# Designing an antibody against a DUF4440 protein

The target is a DUF4440 domain-containing protein from Cyclobacteriaceae.

Target sequence: MDDVLITTGAGTLISGKKALQDYIKRASGPKMYWIRTPEEIKVNPESKLAWETGTWKGYFEDSDKPVVGGNYSAQWTKKSGIWLIQSQLFVTLTLE

Starting antibody Fv: VH: EVQLVESGGGLVQPGGSLRLSCAASGFTLLGWAIHWVRQAPGKGLEWVASIYAAGSNTYYADSVKGRFTISADTSKNTAYLQMNSLRAEDTAVYYCARSEFGFPIDYWGQGTLVTVSS VL: DIQMTQSPSSLSASVGDRVTITCRASQSISNSLAWYQQKPGKAPKLLIYSTEYLESGVPSRFSGSRSGTDFTLTISSLQPEDFATYYCQQSSSRLRTFGQGTKVEIK

The predicted pose of the binder on its target:
């Protein structure tokens, strides 16, 4: 989405598709992979919106031990005829 | 405003110990990695250790493994470097620095001087 | 460990000169290279990240480029405030390493 809104687990605000593309280009650390686990999804068909919550974890590419993680939420919209993420909020929490 | 303030430097004899502190403000340490980088007088920068605060994942340069321990107390928003069995070659200004996971170091403290001398 | 070989170790230049500094990585680090500027008595300051992107507030006379494992910092027209020591740093590994530094001095 051109007007997507994302808050990273470290508190960085990313507003718009261009800002997201620039943020991704800035990545220069060791390679990582990310896993989201949805726990709850609520849909309002009349407003064409959905609410998703769950947990997320990040891993260095060569490890199955997480290095970062926490909770996320997402708002989806079906405004264009397909479900797309309009916003996501991440927070980093202490790993157990 | 982001700040990283190092403290705990000083003069110590070879074989001694020091504990450095890196107090963070303007951001929450939990979402970040903290790095210690040192610079001997008149020399270049040398990475020493890193901690990824969320999982307490730690990494060390070979030159300090077994002697130095990096840690973080997220409730105090502070990272630490415990330096044991200090040697003359550990004499340096020690900088604390931060990075987002997967990103470059974007902010450095002003450093604290450690002098190891008899 | 990934070694970063930086050259030259020092150079002398005049205001207005074009200056180039290189770093060579001992193995592939993709684009995971940053450039730092350090003035005497001060902490290093991030100039360029991910090989070629300028940090906010950094003048456009600074640029970065890559050819394979060779990385270049260029200052297109040296200014008085650019006399400093410059370091490259790789972050492809969790075991980070710096180049040995390049001191840029007034001719």
């Amino acid at each position: 989405m051109d007007d997507v809104l994302i808050t990273t687990g470290a508190g960085t605000l990313i507003s718009g598709k261009k800002a997201l593309q620039d943020y991704i280009k800035r990545a220069s650390g060791p390679k990582m992979y990310w896993i989201r686990t949805p726990e709850e999804i609520k849909v309002n068909p009349e407003s064409k919106l959905a609410w998703e919550t769950g947990t997320w974890k990040g891993y260095f590419e060569d490890s199955d031990k997480p290095v970062v993680g926490g909770n996320y939420s997402a708002q989806w919209t079906k405004k264009s005829g397909i479900w797309l993420i309009q916003s996501q909020l991440f927070v980093t929490l202490t790993l157990e | 405003e982001v700040q990283l303030v190092e403290s705990g430097g000083g003069l110590v004899q070879p074989g001694g110990s020091l504990r450095l502190s890196c107090a963070a403000s303007g951001f929450t340490l939990l979402g970040w990695a903290i790095h210690w980088v040192r610079q001997a007088p008149g020399k270049g920068l040398e990475w020493v250790a890193s901690i990824y605060a969320a999982g307490s994942n730690t990494y060390y340069a070979d030159s300090v493994k077994g002697r130095f321990t990096i840690s973080a107390d997220t409730s105090k928003n502070t990272a630490y470097l415990q330096m044991n069995s200090l040697r003359a070659e550990d004499t340096a200004v020690y900088y604390c620095a931060r990075s987002e996971f997967g990103f470059p170091i974007d902010y450095w403290g002003q450093g604290t001087l450690v002098t190891v001398s008899s | 460990d990934i070694q970063m070989t930086q050259s030259p170790s020092s150079l002398s230049a005049s205001v207005g000169d074009r200056v180039t500094i290189t770093c060579r990585a001992s193995q592939s680090i993709s684009n995971s290279l940053a450039w730092y500027q350090q003035k005497p008595g001060k902490a290093p300051k991030l100039l360029i990240y991910s090989t070629e992107y300028l940090e906010s507030g950094v003048p456009s006379r600074f640029s970065g480029s890559r050819s394979g494992t060779d990385f270049t910092l260029t200052i297109s027209s040296l200014q008085p405030e650019d006399f400093a020591t410059y370091y490259c740093q790789q972050s492809s590994s969790r075991l980070r390493t710096f180049g040995q530094g390049t001191k840029v001095e007034i001719k």

Every structure and binding outcome here is a computed prediction, untested by experiment. Each chain is numbered sequentially, with H: marking heavy-chain residues, L: light-chain residues and no prefix the target's.

## H:p.Leu30Phe and L:p.Tyr53Lys

What happens with an aromatic ring in CDR-H1 and a positive charge in CDR-L2?

Prediction: The modelled interface deteriorates sharply. In the starting design, our parent, H:Leu30 rests against Thr92, Leu93 and Thr94, and L:Tyr53 against Lys25. The mutant cannot be placed reliably on the target, so its contacts are unknown. Lysine facing lysine may be unfavorable, but either substitution could be responsible.

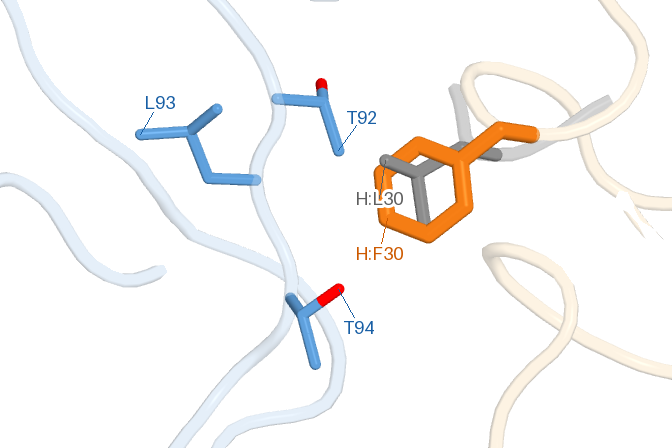
H:p.Leu30Phe beside Thr92, Leu93 and Thr94, with the old side chain gray, the new one orange and target residues blue. These views use one predicted model apiece and draw its polar contacts as dashes; the text goes by what most predictions agree on, which may be fewer bonds.

## H:p.Phe103His

How does a smaller, more polar ring fare in CDR-H3?

Prediction: The modelled interface improves, and this mutant becomes the parent. Histidine keeps phenylalanine's packing against Tyr23, Arg26 and Ala27, at the end of a target helix. Arg26 gains a contact with H:Pro104 and a salt bridge to L:Glu55, although L:Ser50 loses its hydrogen bonds to the Arg26 and Ala27 backbone. The smaller ring may let Arg26 settle between the antibody chains.

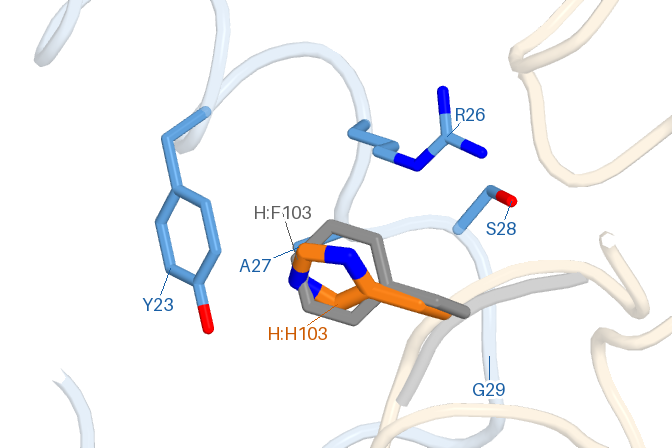
H:p.Phe103His with Tyr23, Arg26, Ala27, Ser28 and Gly29.

## H:p.Ala54Ser, H:p.Gly55Asn, H:p.Asn57Tyr and H:p.His103Gln

What follows from reshaping CDR-H2 and removing that ring?

Prediction: There is a large deterioration in the modelled interface. H:Ser54 adds a hydrogen bond to the Leu93 backbone. H:Tyr57 stays against Val67 but drops asparagine's bond to the Pro66 backbone, which H:Asn55 now makes. H:Gln103 loses Ala27. Giving up glycine's flexibility or histidine's flat face could be costly, but the contacts identify no single cause.

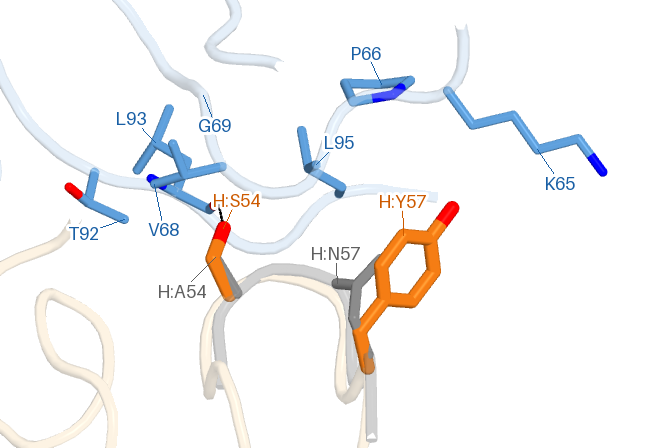
H:p.Ala54Ser and H:p.Asn57Tyr near Lys65, Pro66, Val68 and Leu93.

## H:p.Gly102Pro

Does stiffening CDR-H3 make a difference?

Prediction: The modelled interface is about level with the parent's, and the parent stays. Proline preserves glycine's backbone hydrogen bonds to Ser28 and Gly29 and adds packing against Ala27. H:Glu100 also bonds to Thr12, and H:Phe101 reaches Trp34 and Phe60. The loop seems to accommodate proline, yet these extra contacts bring no clear advantage.

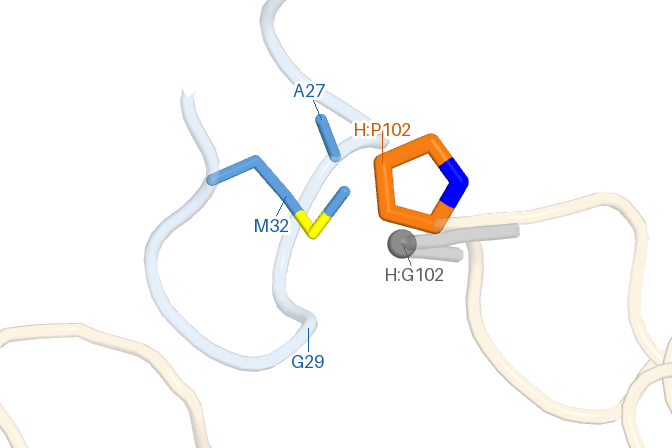
H:p.Gly102Pro with Ala27, Gly29 and Met32.

## L:p.Ser92Tyr

What does a large aromatic do at the fringe of CDR-L3?

Prediction: Little changes in the modelled interface, so the parent is kept. Serine only brushes Ser28 and Pro30, and tyrosine only Pro30, while L:Ser32 stops packing against Ser28. The ring apparently finds little surface to cover.

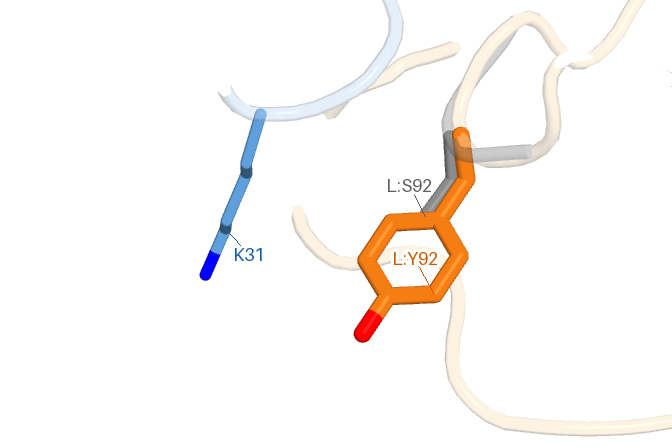
L:p.Ser92Tyr with Lys31.

## H:p.Ala54Ser and H:p.Phe101Val

How does a hydroxyl in CDR-H2 combine with a smaller hydrophobe in CDR-H3?

Prediction: This pair improves the modelled interface and joins the parent. H:Ser54 keeps alanine's Val68 packing and backbone bond to Leu95, adding hydrogen bonds to the Gly69 and Leu93 backbone. Next door, H:Gly55 forms a backbone bond with Val67. H:Val101 retains Val68 and trades Val67 for Met32. Compact side chains may let the loops sit closer to the target's strands, though the credit cannot be divided.

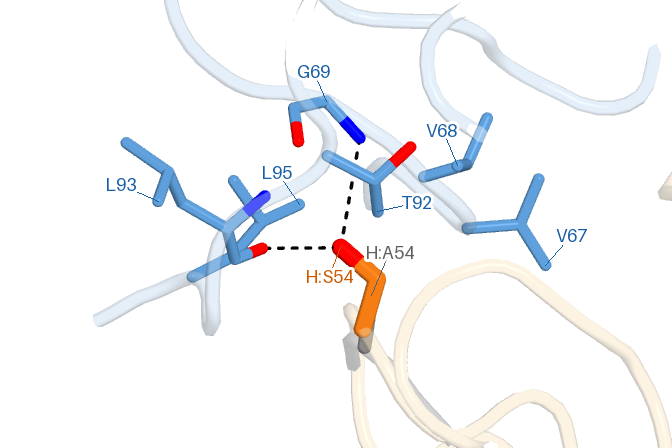
H:p.Ala54Ser near Val68, Gly69, Leu93 and Leu95.

## H:p.Leu30Phe, H:p.Gly102Val, L:p.Glu55Thr and L:p.Ser93Tyr

What comes of adding hydrophobic bulk while removing a negative charge?

Prediction: The modelled interface deteriorates badly. H:Phe30 adds Thr92 to leucine's contacts, H:Val102 packs against Ala27 and Met32, and L:Tyr93, like serine, merely grazes Pro30. However, L:Thr55 cannot form the Arg26 salt bridge, and CDR-H2 loses its bonds to Gly69 and Val67. The lost polar contacts plausibly outweigh the new packing.

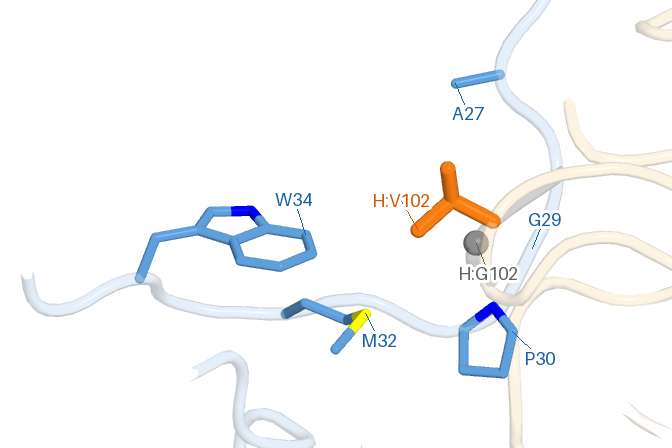
H:p.Gly102Val with Ala27, Gly29, Pro30, Met32 and Trp34.

## H:p.Pro104Lys

How does lysine behave beside the target's Arg26?

Prediction: On its own, this substitution makes the modelled interface deteriorate. Proline packs against Arg26, whereas lysine gives that up and bonds to Ser28 through its backbone. H:His103 also loses Arg26, and H:Glu100 its packing on Tyr23, despite new light-chain hydrogen bonds. Proline probably holds the loop in shape, and a positive charge may be unwelcome near arginine.

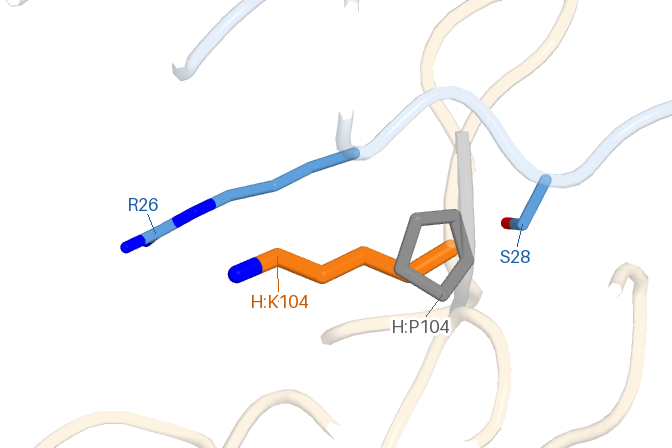
H:p.Pro104Lys with Arg26 and Ser28.

## L:p.Ser50Asp and L:p.Arg94Lys

What if CDR-L2 gains an acid and CDR-L3 swaps one base for another?

Prediction: The result is a deterioration of the modelled interface. L:Lys94 preserves arginine's Asp62 salt bridge and its packing on Pro30 and Phe60. L:Asp50 lies against Ser28 and loses serine's hydrogen bond to the Lys25 backbone. That makes aspartate the likelier cause, since it normally cannot donate a hydrogen bond to a backbone carbonyl.

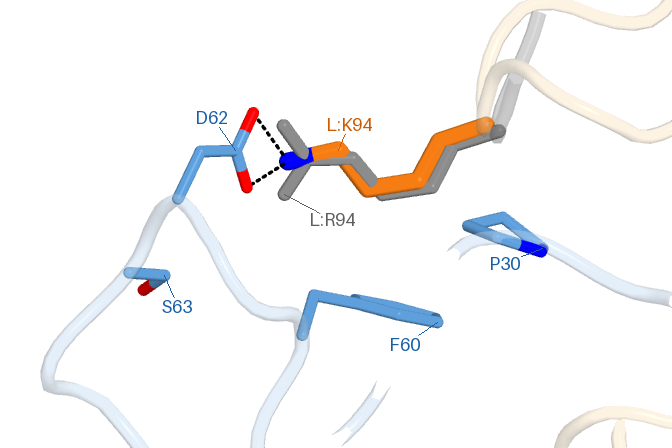
L:p.Arg94Lys with Pro30, Phe60, Asp62 and Ser63.

## H:p.Ser54Gln, H:p.Tyr59Arg, L:p.Ser92Thr and L:p.Ser93Met

Where does remodelling CDR-H2 and CDR-L3 together lead?

Prediction: The modelled interface deteriorates steeply. H:Gln54 shifts toward Thr94 and Leu95, abandoning Val68, Gly69 and Leu93, and neighboring residues lose their bonds to the Pro66 and Val67 backbone. H:Arg59 loses tyrosine's Phe60 contact and finds no stable replacement. Both light-chain positions remain marginal at Pro30, so the damage probably lies in CDR-H2.

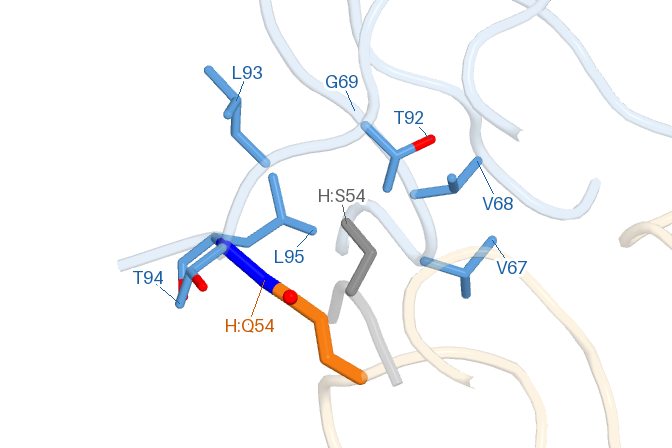
H:p.Ser54Gln near Val68, Gly69, Leu93, Thr94 and Leu95.

## L:p.Ser30Asp

What is the effect of an acid in CDR-L1?

Prediction: The modelled interface holds roughly steady, and the parent is unchanged. Serine has no lasting target contact, while aspartate forms a salt bridge with Lys31. A peripheral charge pair may gain little over leaving both partners in water.

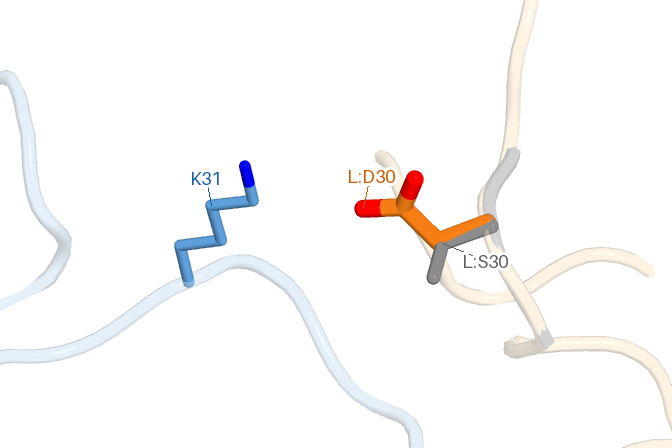
L:p.Ser30Asp with Lys31.

## H:p.Leu30Gly and H:p.His103Phe

What happens when CDR-H1 loses a side chain and phenylalanine returns to CDR-H3?

Prediction: Compared with the parent, the modelled interface deteriorates. Glycine forfeits leucine's packing on Leu93 and Thr94. H:Phe103 adds Ala27 packing and a backbone bond to Ser28, but the salt bridge between L:Glu55 and Arg26 disappears. This fits the earlier preference for histidine, though the missing leucine may also count.

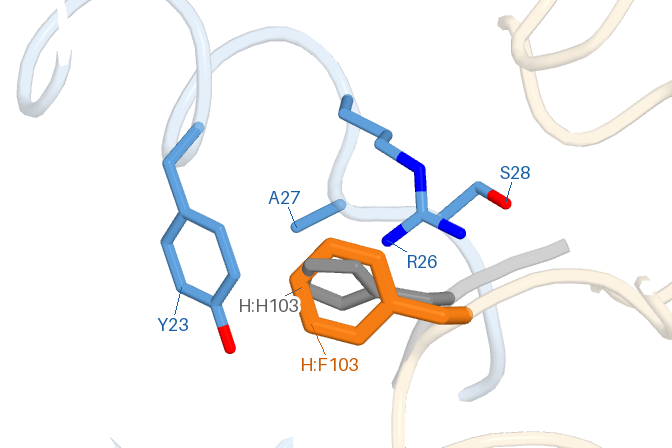
H:p.His103Phe with Tyr23, Arg26, Ala27 and Ser28.

## H:p.Val101Trp and L:p.Tyr53Thr

How does enlarging a CDR-H3 side chain while shrinking one in CDR-L2 turn out?

Prediction: Together they cause the modelled interface to deteriorate. Tryptophan keeps valine's Met32 and Val68 contacts and reaches Trp34, but H:Leu30 loses Thr94 and H:Asn57 its Pro66 bond. L:Thr53 scarcely reaches Lys25, which tyrosine packed against. Crowding at one site, lost cover at the other, or both could explain it.

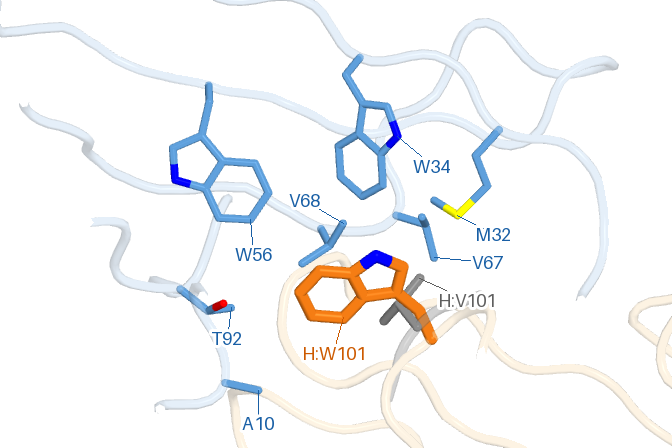
H:p.Val101Trp near Met32, Trp34, Val67 and Val68.

## L:p.Tyr49Asn and L:p.Ser50Asp

How do an amide and an acid fare against the target helix?

Prediction: A severe deterioration of the modelled interface follows. Framework residue L:Tyr49 packs against Lys25 and Arg26, whereas asparagine hardly meets Arg26. L:Asp50 contacts Arg26 and Ser28 but again loses the Lys25 backbone bond. Arg26 also parts from H:His103, H:Pro104 and L:Glu55, suggesting that the tyrosine ring helps hold it in place.

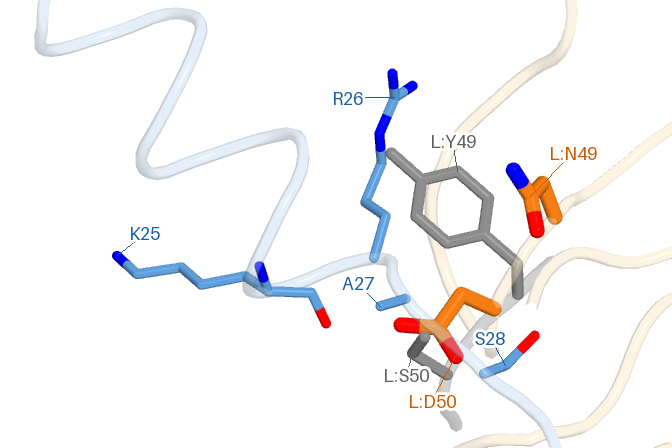
L:p.Tyr49Asn and L:p.Ser50Asp with Lys25, Arg26, Ala27 and Ser28.

## H:p.Tyr52Glu, H:p.Ser54Asp, L:p.Ser91Leu and L:p.Ser92Phe

What do acids in CDR-H2 and hydrophobes in CDR-L3 bring?

Prediction: Here the modelled interface deteriorates greatly. H:Glu52 keeps Phe60 but loses Val67. H:Asp54 moves to Val67, giving up serine's bonds to Gly69, Leu93 and Leu95. L:Leu91 cannot make serine's hydrogen bond to the Ser28 backbone, and L:Phe92 remains peripheral. Acids probably suit this hydrophobic patch poorly, though no substitution is isolated.

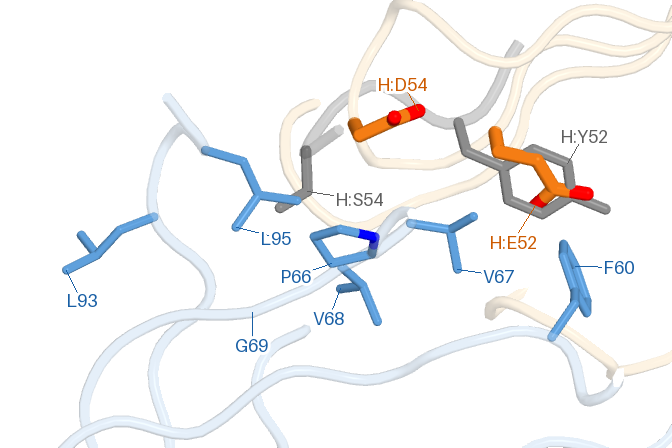
H:p.Tyr52Glu and H:p.Ser54Asp near Phe60, Val67, Gly69 and Leu95.

## H:p.Thr28Pro, H:p.Asn57Arg, H:p.Gly102Pro and L:p.Arg96Tyr

What results from combining prolines with an arginine gained and an arginine lost?

Prediction: The modelled interface improves, making this the new parent. H:Arg57 trades asparagine's Pro66 bond for packing along Lys65, keeping Val67. H:Pro102 again adds Ala27, and H:His103 now bonds to the Tyr23 backbone. H:Pro28 and L:Tyr96 lightly touch Ala10 and Pro30, respectively, where their predecessors had no stable contact. H:Leu30 loses Thr94, and H:Val101 loses Val68. Stiffer loops may help, but H:Pro102 alone was neutral in an earlier parent, so the source of the gain is uncertain.

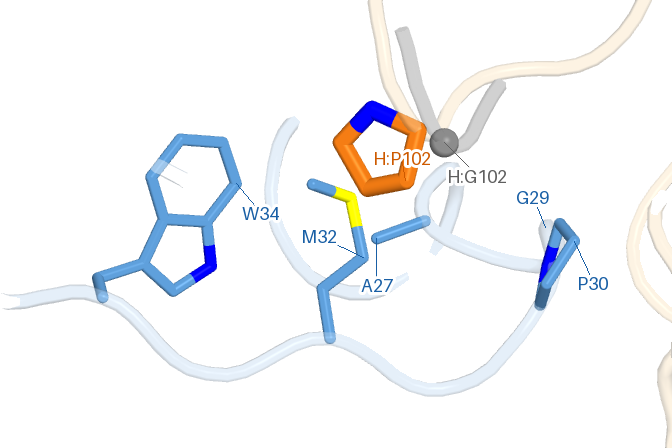
H:p.Gly102Pro with Ala27, Gly29, Pro30, Met32 and Trp34.

## H:p.Tyr52Asn

What happens when a small amide replaces this CDR-H2 ring?

Prediction: This substitution alone makes the modelled interface deteriorate sharply. Tyrosine spans Phe60 and Val67, while asparagine reaches only Val67. New contacts from H:Val101 to Phe60 and H:Pro102 to Gly29 do not compensate. Since glutamate also covered only part of this patch, a broad aromatic face seems to be what matters.

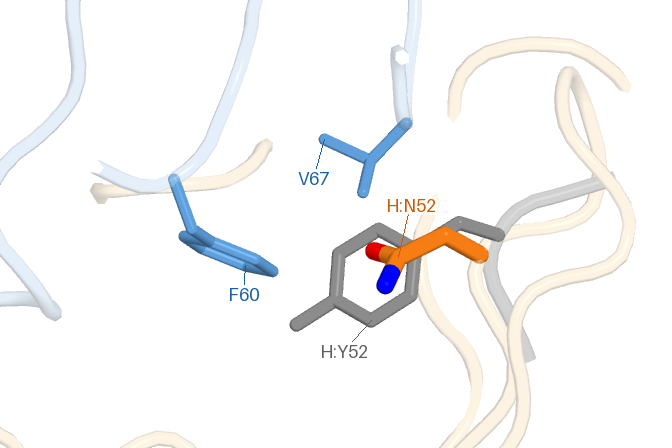
H:p.Tyr52Asn with Phe60 and Val67.

## The best design

The last parent is the best overall, with a confidently modelled interface that improves greatly on the start. It carries H:p.Thr28Pro, H:p.Ala54Ser, H:p.Asn57Arg, H:p.Phe101Val, H:p.Gly102Pro, H:p.Phe103His and L:p.Arg96Tyr.

Final sequence: VH: EVQLVESGGGLVQPGGSLRLSCAASGFPLLGWAIHWVRQAPGKGLEWVASIYASGSRTYYADSVKGRFTISADTSKNTAYLQMNSLRAEDTAVYYCARSEVPHPIDYWGQGTLVTVSS VL: DIQMTQSPSSLSASVGDRVTITCRASQSISNSLAWYQQKPGKAPKLLIYSTEYLESGVPSRFSGSRSGTDFTLTISSLQPEDFATYYCQQSSSRLYTFGQGTKVEIK

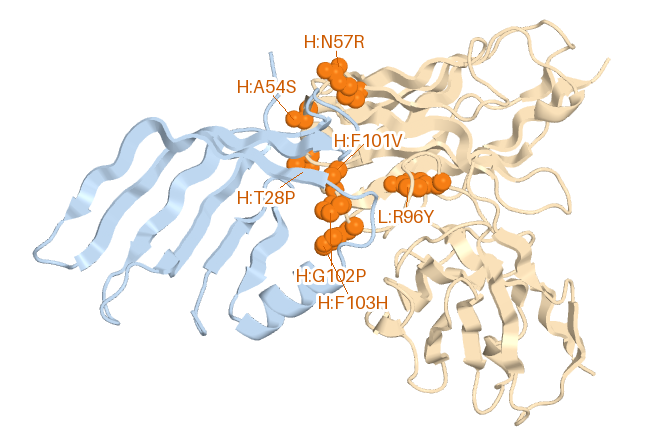
The final complex, with the target pale blue, the antibody pale orange and side chains that differ from the start as orange spheres.

## What this target wants from a binder

At Phe60 and Val67, the predictions favor aromatic cover, most clearly from H:Tyr52, with H:Tyr59 alongside. They also favor compact neighbors: H:Ser54 and H:Gly55 bonding to the target backbone, and H:Val101 against Met32. H:Leu30 provides hydrophobic contact with Leu93.

At the helix, they favor enclosing Arg26 with H:His103, H:Pro104, L:Tyr49 and the negative charge of L:Glu55, while L:Ser50 and L:Tyr53 engage Lys25. The following target loop takes backbone bonds from glycine or proline at H:102 and from the small hydroxyls of L:Ser32 and L:Ser91. H:Glu100 bonding to Tyr23 and L:Arg94 pairing with Asp62 persist from start to finish.

The predictions argue against removing H:Tyr52 or placing lysine at H:104. Less directly, because these came in combinations, they discourage aspartate at L:50, longer or acidic side chains at H:54, and loss of the tyrosines at L:49 and L:53. Peripheral additions, such as a ring at L:92 or a salt bridge from L:30, offer little predicted benefit.